# Designing an antibody against a bacterial cupredoxin

A lone phenylalanine sits on a loop at this site, near histidines and a spread of acidic side chains. It belongs to our target, a cupredoxin family copper-binding protein from Alphaproteobacteria.

Target sequence: MAGADATAKIDNFTFEPATLTVKTGTTVTWINEDDIPHTVVATNKAFRSKALDTDDKFSFTFTTPGSYEYFCSLHPHMKATVVVQ

Starting antibody Fv: VH: DVQLQESGPSLVKPSQTLSLTCSVTGDSISKGPWSWIRKFPGNRLEYMGYVYYPGFTSYNPSLKSRISITRDTSKNQYYLDLNSVTTEDTATYYCANGGGTYWGQGTLVTVSA VL: DIVLTQSPATLSVTPGNSVSLSCRASQSVKHYLHWYQQKSHESPRLLIKYTSTSLSGIPSRFSGSGSGTDFTLSINSVETEDFGMYFCQQRYGRLRTFGGGTKLEIK

The predicted pose of the binder on its target:
């Protein structure tokens, strides 16, 4: 059976939603809708994207429950969380 | 409710610096980017650039040697400085939030000897 | 720079008729194309974001369509309050750019 899919957006220097709750096994795809590059980087180093230009995507599959704070390494005040249950 | 208001001189002499203030109420300028846009005679709009808290900027390359956009979060204001102006800089200047959903009323700045 | 070419430059219409305004980009902007209205002595007003998403409070007679390089703003049954300038804007490139505008005027 395929795992669940969820989408997060990067727009106006903001990760949307600020907290995304998913089930274990979910693949989350981030899309950069901003007209400047951003990154998606976990504070615990579980995932790290390359620079995402406009419309670029990054995906990660969450296989372990927990709370994953992440940020943009180019703009470190941009923060959000994925909660995996 | 978010409101933006431009203030500054309406007349600037060639070779001087055009300096404008945008005062923001109803939201913090530390949230998202804040922009300057101008409209020339003849209805041409030009995006000038933005500032993002804590101080990152992005400028129109055609203006990059002359433009500075800065902010003061304690006053909830951000600023435009455009150096070495000519009559071609005559325009109505607008401040706006990054998403373009809130705009100031605009202020006409004439550059004339 | 990504150049946006709007046509026609002026569009004369009798209220009640429907119109379409064109915006063409010099290169693909995917769906990152937005529409503004500006009436005389007013600030620009964002009508449509991301090609087809209407902002809150925008009358349903306004709709957007297109992708890539070719985009359309449609106004069903134009009302007298709709006359003014319409600008497209792209937010795909590093520099946001506007089209030259279409003036919508009474016939």
């Amino acid at each position: 059976m395929a795992g669940a899919d969820a989408t997060a957006k990067i727009d106006n220097f903001t990760f949307e939603p600020a907290t995304l709750t998913v089930k274990t096994g979910t693949t989350v795809t981030w899309i950069n809708e901003d007209d400047i590059p951003h990154t998606v980087v976990a504070t615990n180093k579980a995932f790290r994207s390359k620079a995402l230009d406009t419309d670029d995507k990054f995906s990660f599959t969450f296989t372990t429950p927990g709370s994953y704070e992440y940020f943009c390494s180019l703009h470190p005040h941009m923060k959000a969380t994925v909660v995996v249950q | 409710d978010v409101q933006l208001q431009e203030s500054g001189p309406s007349l600037v002499k060639p070779s001087q610096t055009l300096s404008l203030t945008c005062s923001v109420t109803g939201d913090s300028i530390s949230k998202g980017p804040w922009s300057w846009i101008r409209k020339f005679p003849g209805n041409r709009l030009e995006y000038m650039g933005y500032v993002y808290y804590p101080g990152f900027t992005s400028y129109n390359p055609s203006l990059k040697s002359r433009i500075s956009i800065t902010r003061d979060t304690s006053k909830n204001q951000y600023y435009l400085d455009l150096n070495s102006v000519t009559t071609e800089d005559t325009a109505t200047y607008y401040c706006a939030n990054g998403g373009g959903t809130y705009w100031g009323q605009g202020t006409l700045v004439t550059v004339s000897a | 720079d990504i150049v946006l070419t709007q046509s026609p430059a002026t569009l004369s219409v009798t209220p009640g008729n429907s119109v379409s305004l064109s915006c063409r980009a010099s290169q693909s902007v995917k769906h990152y194309l937005h529409w503004y209205q500006q009436k005389s002595h007013e600030s620009p007003r964002l009508l449509i974001k991301y090609t087809s998403t209407s902002l809150s409070g925008i009358p349903s007679r306004f709709s957007g369509s297109g992708s890539g390089t070719d985009f359309t703003l449609s106004i069903n049954s134009v009302e007298t309050e709709d006359f003014g300038m319409y600008f497209c804007q792209q937010r795909y490139g590093r520099l946001r750019t506007f089209g030259g505008g279409t003036k919508l005027e009474i016939k």

H: and L: mark the binder's heavy and light chains, and residues without a prefix belong to the target. Numbering runs sequentially along each chain and follows no antibody scheme. All structures and outcomes here are model predictions, untested by experiment. Each design is built from and compared with the baseline, the best design so far.

## The Phe13 patch and the acidic loops

H:Tyr50 rests against Phe13, while L:Tyr32 lies against Glu33, Thr54 and Asp55, hydrogen-bonding to the last. What does H:Tyr50→Asp + L:Tyr32→Gln do?

Prediction: The design is far less likely to bind, by the model, and has no reliable pose. Smaller polar side chains probably cannot replace the rings' packing, though either substitution could be responsible.

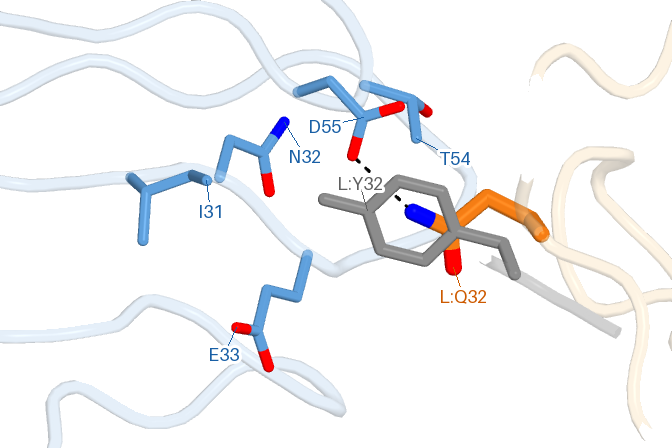
L:Tyr32→Gln beside Glu33, Thr54 and Asp55, with the old side chain gray, the new one orange and target residues blue. Each close-up shows one of several predicted models, with close polar atoms joined by dashes; the discussion ignores those that don't recur across predictions.

H:Gly99, in CDR-H3, grazes Asn12, and L:Arg96, in CDR-L3, forms a salt bridge with Asp35. How does H:Gly99→Leu + L:Arg96→His fare?

Prediction: It scores far below the baseline, and its placement is uncertain. Histidine is shorter than arginine and mostly neutral, so it would be a poor partner for Asp35.

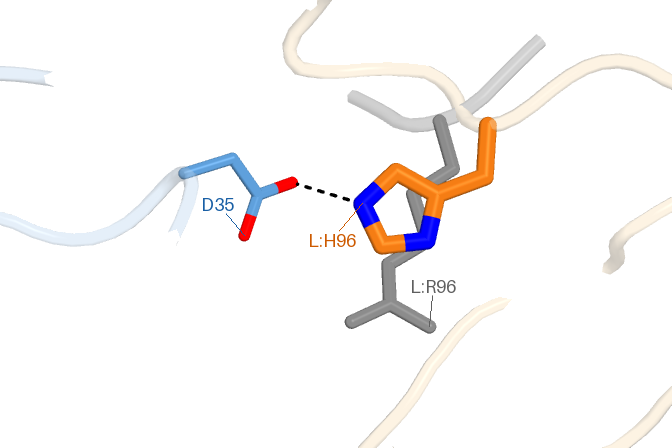
L:Arg96→His next to Asp35.

H:Tyr52, in CDR-H2, also leans on Phe13. What follows from H:Tyr52→Arg + L:Tyr32→Phe, which changes that ring and removes the hydroxyl near Asp55?

Prediction: The calculation strongly disfavors it and finds no dependable arrangement. A charge beside nonpolar Phe13, a lost hydrogen bond to Asp55, or both may explain this.

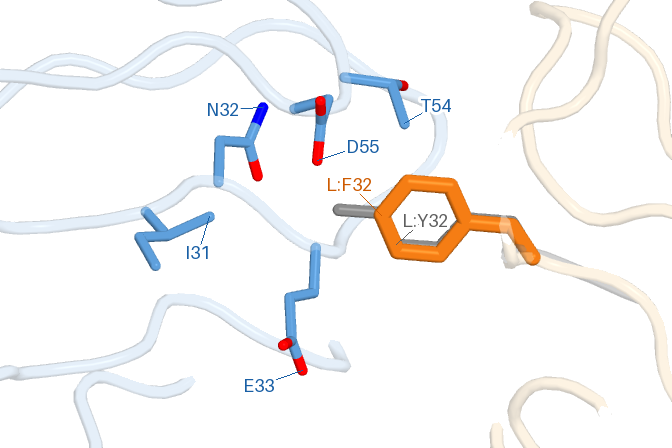
L:Tyr32→Phe laid onto the baseline pose, near Glu33, Thr54 and Asp55.

## Around Asp11, Asn12 and Asp35

L:Tyr50, in CDR-L2, hydrogen-bonds to Asp11 and touches Glu33. What if it changes along with the glycine near Asn12, in H:Gly99→Leu + L:Tyr50→His?

Prediction: The design scores about level with the baseline and is not kept. H:Leu99 only grazes Asn12, which H:Pro33 stops touching. L:His50 keeps the Glu33 contact but loses the hydrogen bond. In possible compensation, L:Lys49 pairs with Asp11, L:Arg91 meets Asp35 and H:Tyr52 reaches His75. Since leucine is tolerated here, L:Arg96→His becomes the likelier cause of that earlier loss.

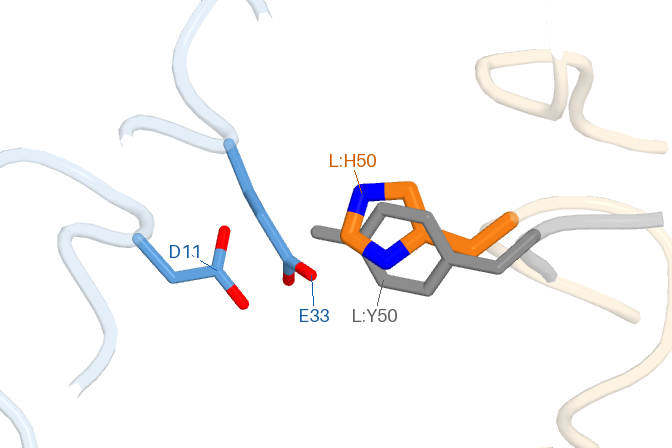
L:Tyr50→His with Asp11 and Glu33.

H:Pro33, in CDR-H1, sits against Asn12 and Phe13, and H:Gly99 skims Asn12. How do the larger side chains of H:Pro33→Tyr + H:Gly99→His compare?

Prediction: This is a poorer predicted binder. H:Tyr33 keeps proline's contacts and hydrogen-bonds to Asp35, while H:His99 bonds to Asp11 and touches Asn12. H:Tyr52 gains Ile36 and His75, but H:Tyr50 leaves Phe13 for Ile36. The added bulk may disturb the fit around Phe13 more than the new bonds repay.

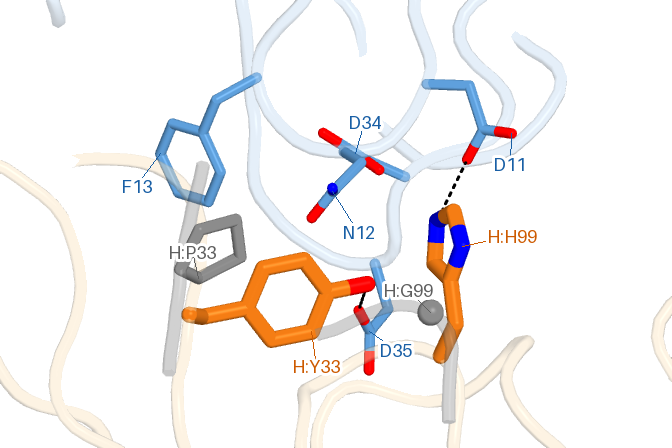
H:Pro33→Tyr + H:Gly99→His among Asp11, Asn12, Phe13 and Asp35.

H:Gly98 just brushes Asn12, while L:Arg94 lies against Pro37 and forms a salt bridge with Asp53. What comes of H:Gly98→Leu + L:Arg94→Phe?

Prediction: It is expected to be a much weaker binder. H:Leu98 reaches Phe13, H:Tyr52 meets His75 and L:Tyr50 packs against Asp11. However, H:Pro33 loses Asn12, and L:Phe94 finds no lasting partner. The extra packing probably cannot offset the missing salt bridge.

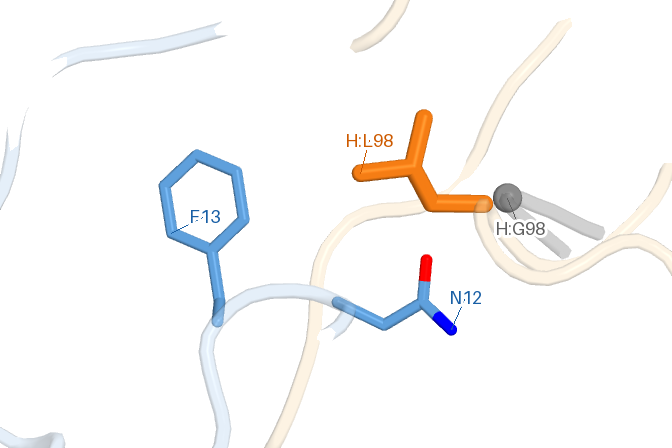
H:Gly98→Leu beside Asn12 and Phe13.

Take the proline on Asn12 and Phe13, and the arginine paired with Asp35. Where does H:Pro33→Asn + L:Arg96→Thr land?

Prediction: It scores far below the baseline. H:Asn33 touches Phe13 and hydrogen-bonds to Asp35, which L:Thr96 hardly reaches. H:Tyr50 trades Phe13 for Ile36, H:Tyr52 also meets Ile36, and H:Tyr53 gains His75. A neutral hydrogen bond seems a poor replacement for arginine's charge at Asp35.

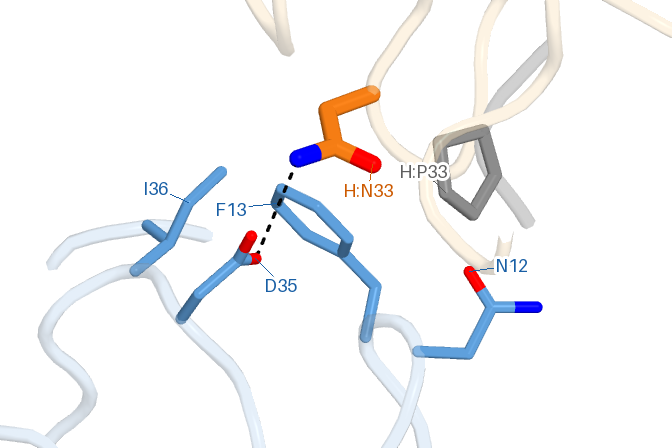
H:Pro33→Asn with Asn12, Phe13, Asp35 and Ile36.

The same proline contacts Asn12 closely, and H:Gly98 does so only faintly. What about H:Pro33→Ala + H:Gly98→Glu?

Prediction: By the model, binding is far less likely, and no pose is trustworthy. Alanine offers less packing surface, and the target's nearby acids may repel glutamate.

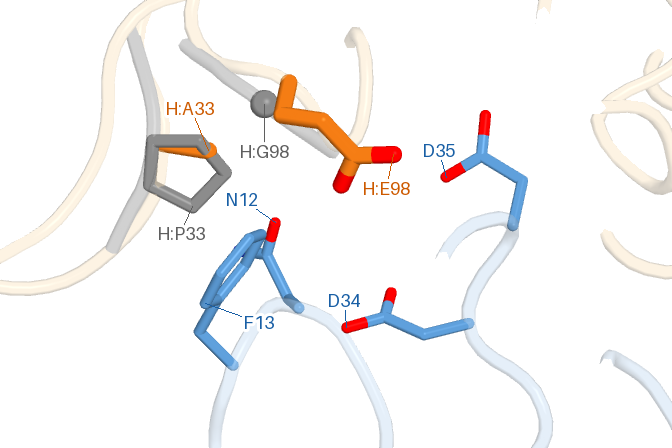
H:Pro33→Ala + H:Gly98→Glu laid onto the baseline pose, near Asn12, Phe13, Asp34 and Asp35.

## The Glu33 and Asp55 side

Return to H:Tyr52 on Phe13 and L:Tyr32 bonded to Asp55. How does H:Tyr52→Trp + L:Tyr32→Phe do, with both positions still aromatic?

Prediction: It is a far poorer predicted binder, without a settled pose. Rings alone seem insufficient: tryptophan may crowd Phe13, and phenylalanine cannot donate a hydrogen bond to Asp55.

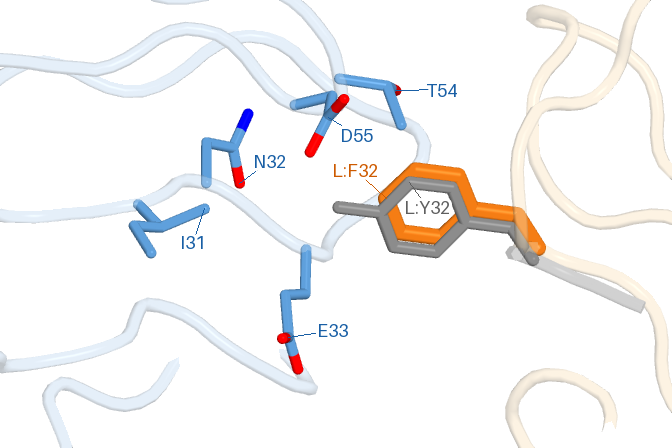
L:Tyr32→Phe facing Glu33, Thr54 and Asp55.

H:Ser58 has no consistent contact with the target, unlike L:Tyr32 at Asp55. What happens with H:Ser58→Phe + L:Tyr32→Phe?

Prediction: The calculation heavily disfavors it and cannot place it reliably. Every design carrying L:Phe32 fares badly, which suggests that the tyrosine hydroxyl matters, although the substitution is never made alone.

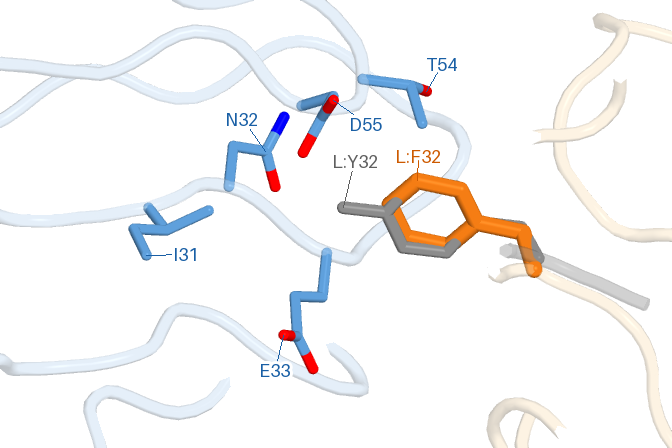
L:Tyr32→Phe near target residues Ile31 to Glu33, Thr54 and Asp55.

L:Lys30 forms a salt bridge with Asp55, and L:Tyr50 a hydrogen bond with Asp11. What is the effect of L:Lys30→Gly + L:Tyr50→Phe?

Prediction: Much weaker binding is expected, and no clear pose emerges. The Asp11 bond was dispensable in the L:His50 design, so suspicion falls on the lost lysine, though phenylalanine may also suit Asp11 poorly.

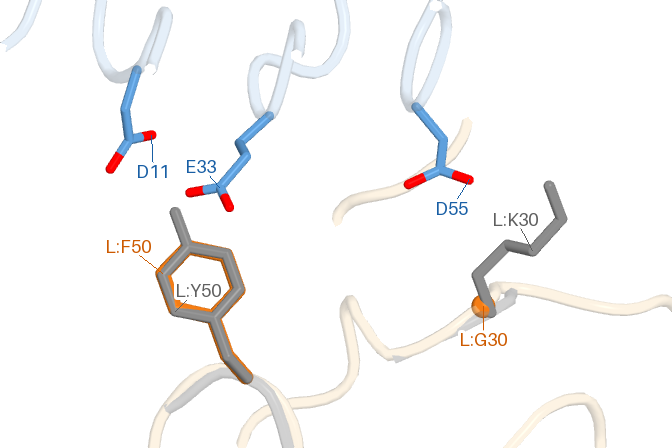
L:Lys30→Gly + L:Tyr50→Phe laid onto the baseline pose, with Asp11, Glu33 and Asp55.

H:Pro54 rests on His77, and L:Tyr32 touches the acids Glu33 and Asp55. How does the model judge H:Pro54→Phe + L:Tyr32→Arg?

Prediction: It scores far below the baseline, which is still the starting design, and its geometry is unresolved. Positive charge may not replace tyrosine's flat ring, or phenylalanine may distort CDR-H2.

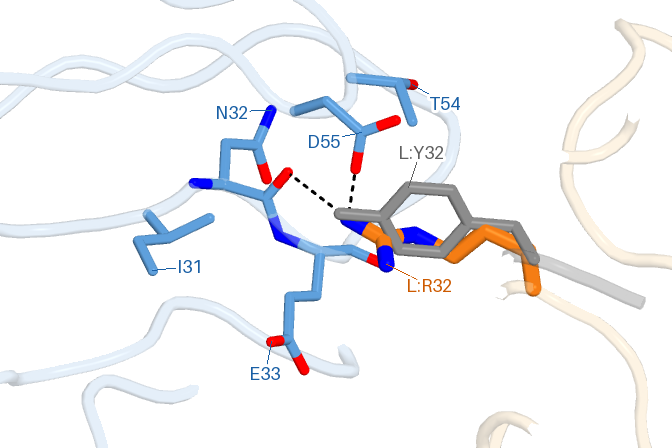
L:Tyr32→Arg beside Glu33, Thr54 and Asp55.

L:His31, in CDR-L1, lightly brushes Glu33 and Asp55, while L:Thr53 has no regular partner on the target. What does L:His31→Arg + L:Thr53→Glu bring?

Prediction: The calculation favors this design, and it becomes the baseline. L:Arg31 packs against Glu33 and forms salt bridges with Glu33 and Asp55, whereas L:Glu53 makes no lasting contact. Arginine's reach and charge are the likely reason, though the substitutions are not separated.

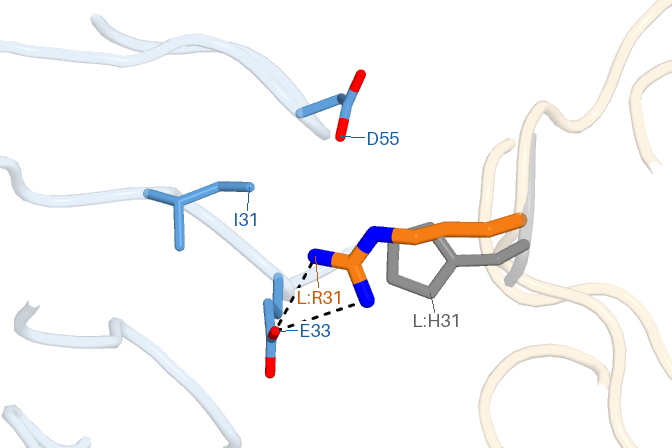
L:His31→Arg with the target's Ile31, Glu33 and Asp55.

## From Asp34 across to Ile36

H:Ser30 makes no stable target contact, and L:Arg91, in CDR-L3, only skims Asp35 and Thr54. Does the conservative pair H:Ser30→Thr + L:Arg91→Lys make a difference?

Prediction: It gives a better predicted binder, and both substitutions carry forward. H:Thr30 remains unengaged, but L:Lys91 forms salt bridges with Asp11 and Asp34, hydrogen-bonds to Asn12 and packs against Asp35 alongside L:Arg96. Lysine's compact tip may fit among these acids where arginine's broad one does not.

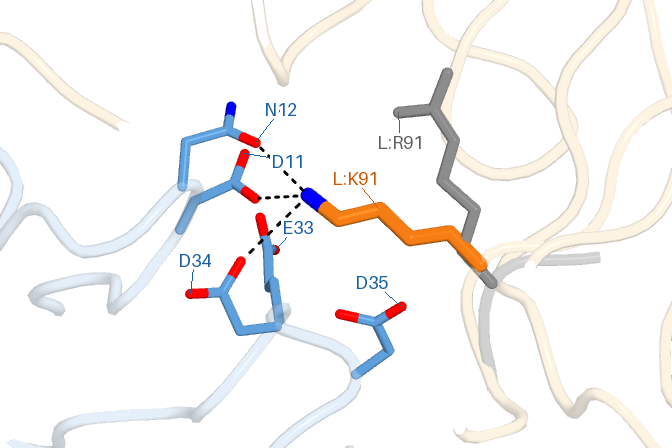
L:Arg91→Lys among Asp11, Asn12, Asp34 and Asp35.

H:Pro33 still touches Asn12 and Phe13, and H:Tyr50 rests on Phe13. How does H:Pro33→Asn + H:Tyr50→Phe turn out?

Prediction: It is more likely to bind, by the model, and becomes the baseline. H:Asn33 preserves proline's contacts, H:Phe50 spans Phe13 and Ile36, and H:Tyr52 gains Met78. L:Arg31 loses its Asp55 bridge and Glu33 packing but stays paired with Glu33. Phenylalanine may better suit this nonpolar patch. The result also suggests that the earlier H:Asn33 design suffered mainly from losing L:Arg96.

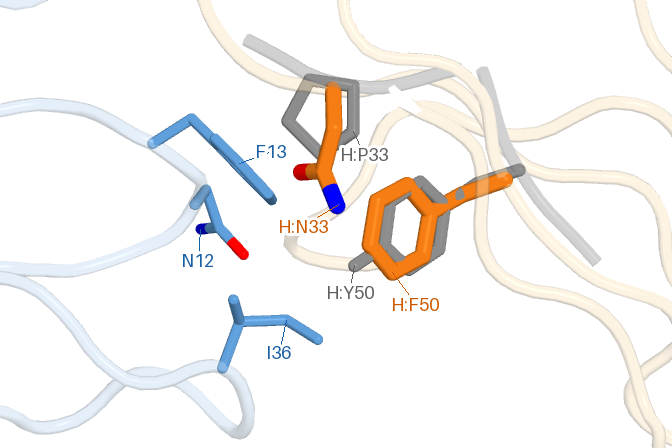
H:Pro33→Asn + H:Tyr50→Phe against Asn12, Phe13 and Ile36.

## The whole interface

This last design is the best overall and a far better predicted binder than the start. It carries H:Ser30→Thr + H:Pro33→Asn + H:Tyr50→Phe + L:His31→Arg + L:Thr53→Glu + L:Arg91→Lys.

Final sequence: VH: DVQLQESGPSLVKPSQTLSLTCSVTGDSITKGNWSWIRKFPGNRLEYMGFVYYPGFTSYNPSLKSRISITRDTSKNQYYLDLNSVTTEDTATYYCANGGGTYWGQGTLVTVSA VL: DIVLTQSPATLSVTPGNSVSLSCRASQSVKRYLHWYQQKSHESPRLLIKYTSESLSGIPSRFSGSGSGTDFTLSINSVETEDFGMYFCQQKYGRLRTFGGGTKLEIK

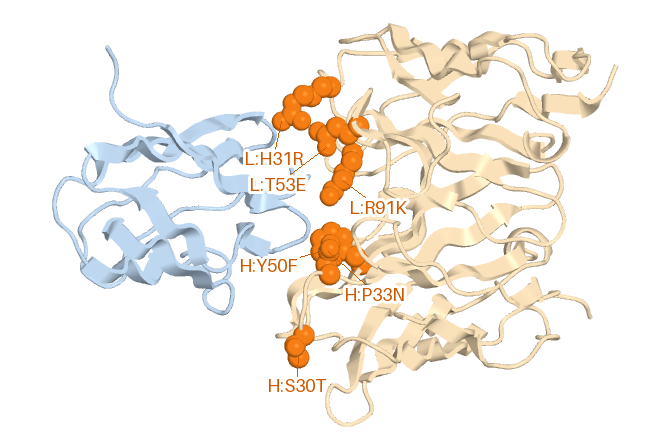
The final complex, with the target pale blue, the binder pale orange and side chains that differ from the start as orange spheres.

## What this target wants

The predictions favor a light chain that meets the target's acids with positive charges: L:Lys30 at Asp55, L:Arg31 at Glu33, L:Lys91 at Asp11 and Asp34, L:Arg94 at Asp53, and L:Arg96 at Asp35. Shape appears to matter too, with lysine favored at L:91 and tyrosine, which offers both ring and hydroxyl, at L:32.

On the heavy chain they favor aromatic packing, with H:Phe50, H:Tyr52 and H:Phe56 around Phe13, and H:Tyr53 joining H:Pro54 on His77. A modest side chain such as asparagine suits H:33.

They argue against removing the salt bridges at L:30, L:94 or L:96, replacing L:Tyr32, putting charges beside Phe13, or adding large rings at H:33 and H:99 together. Because every design changes two positions, each single-position preference remains an inference.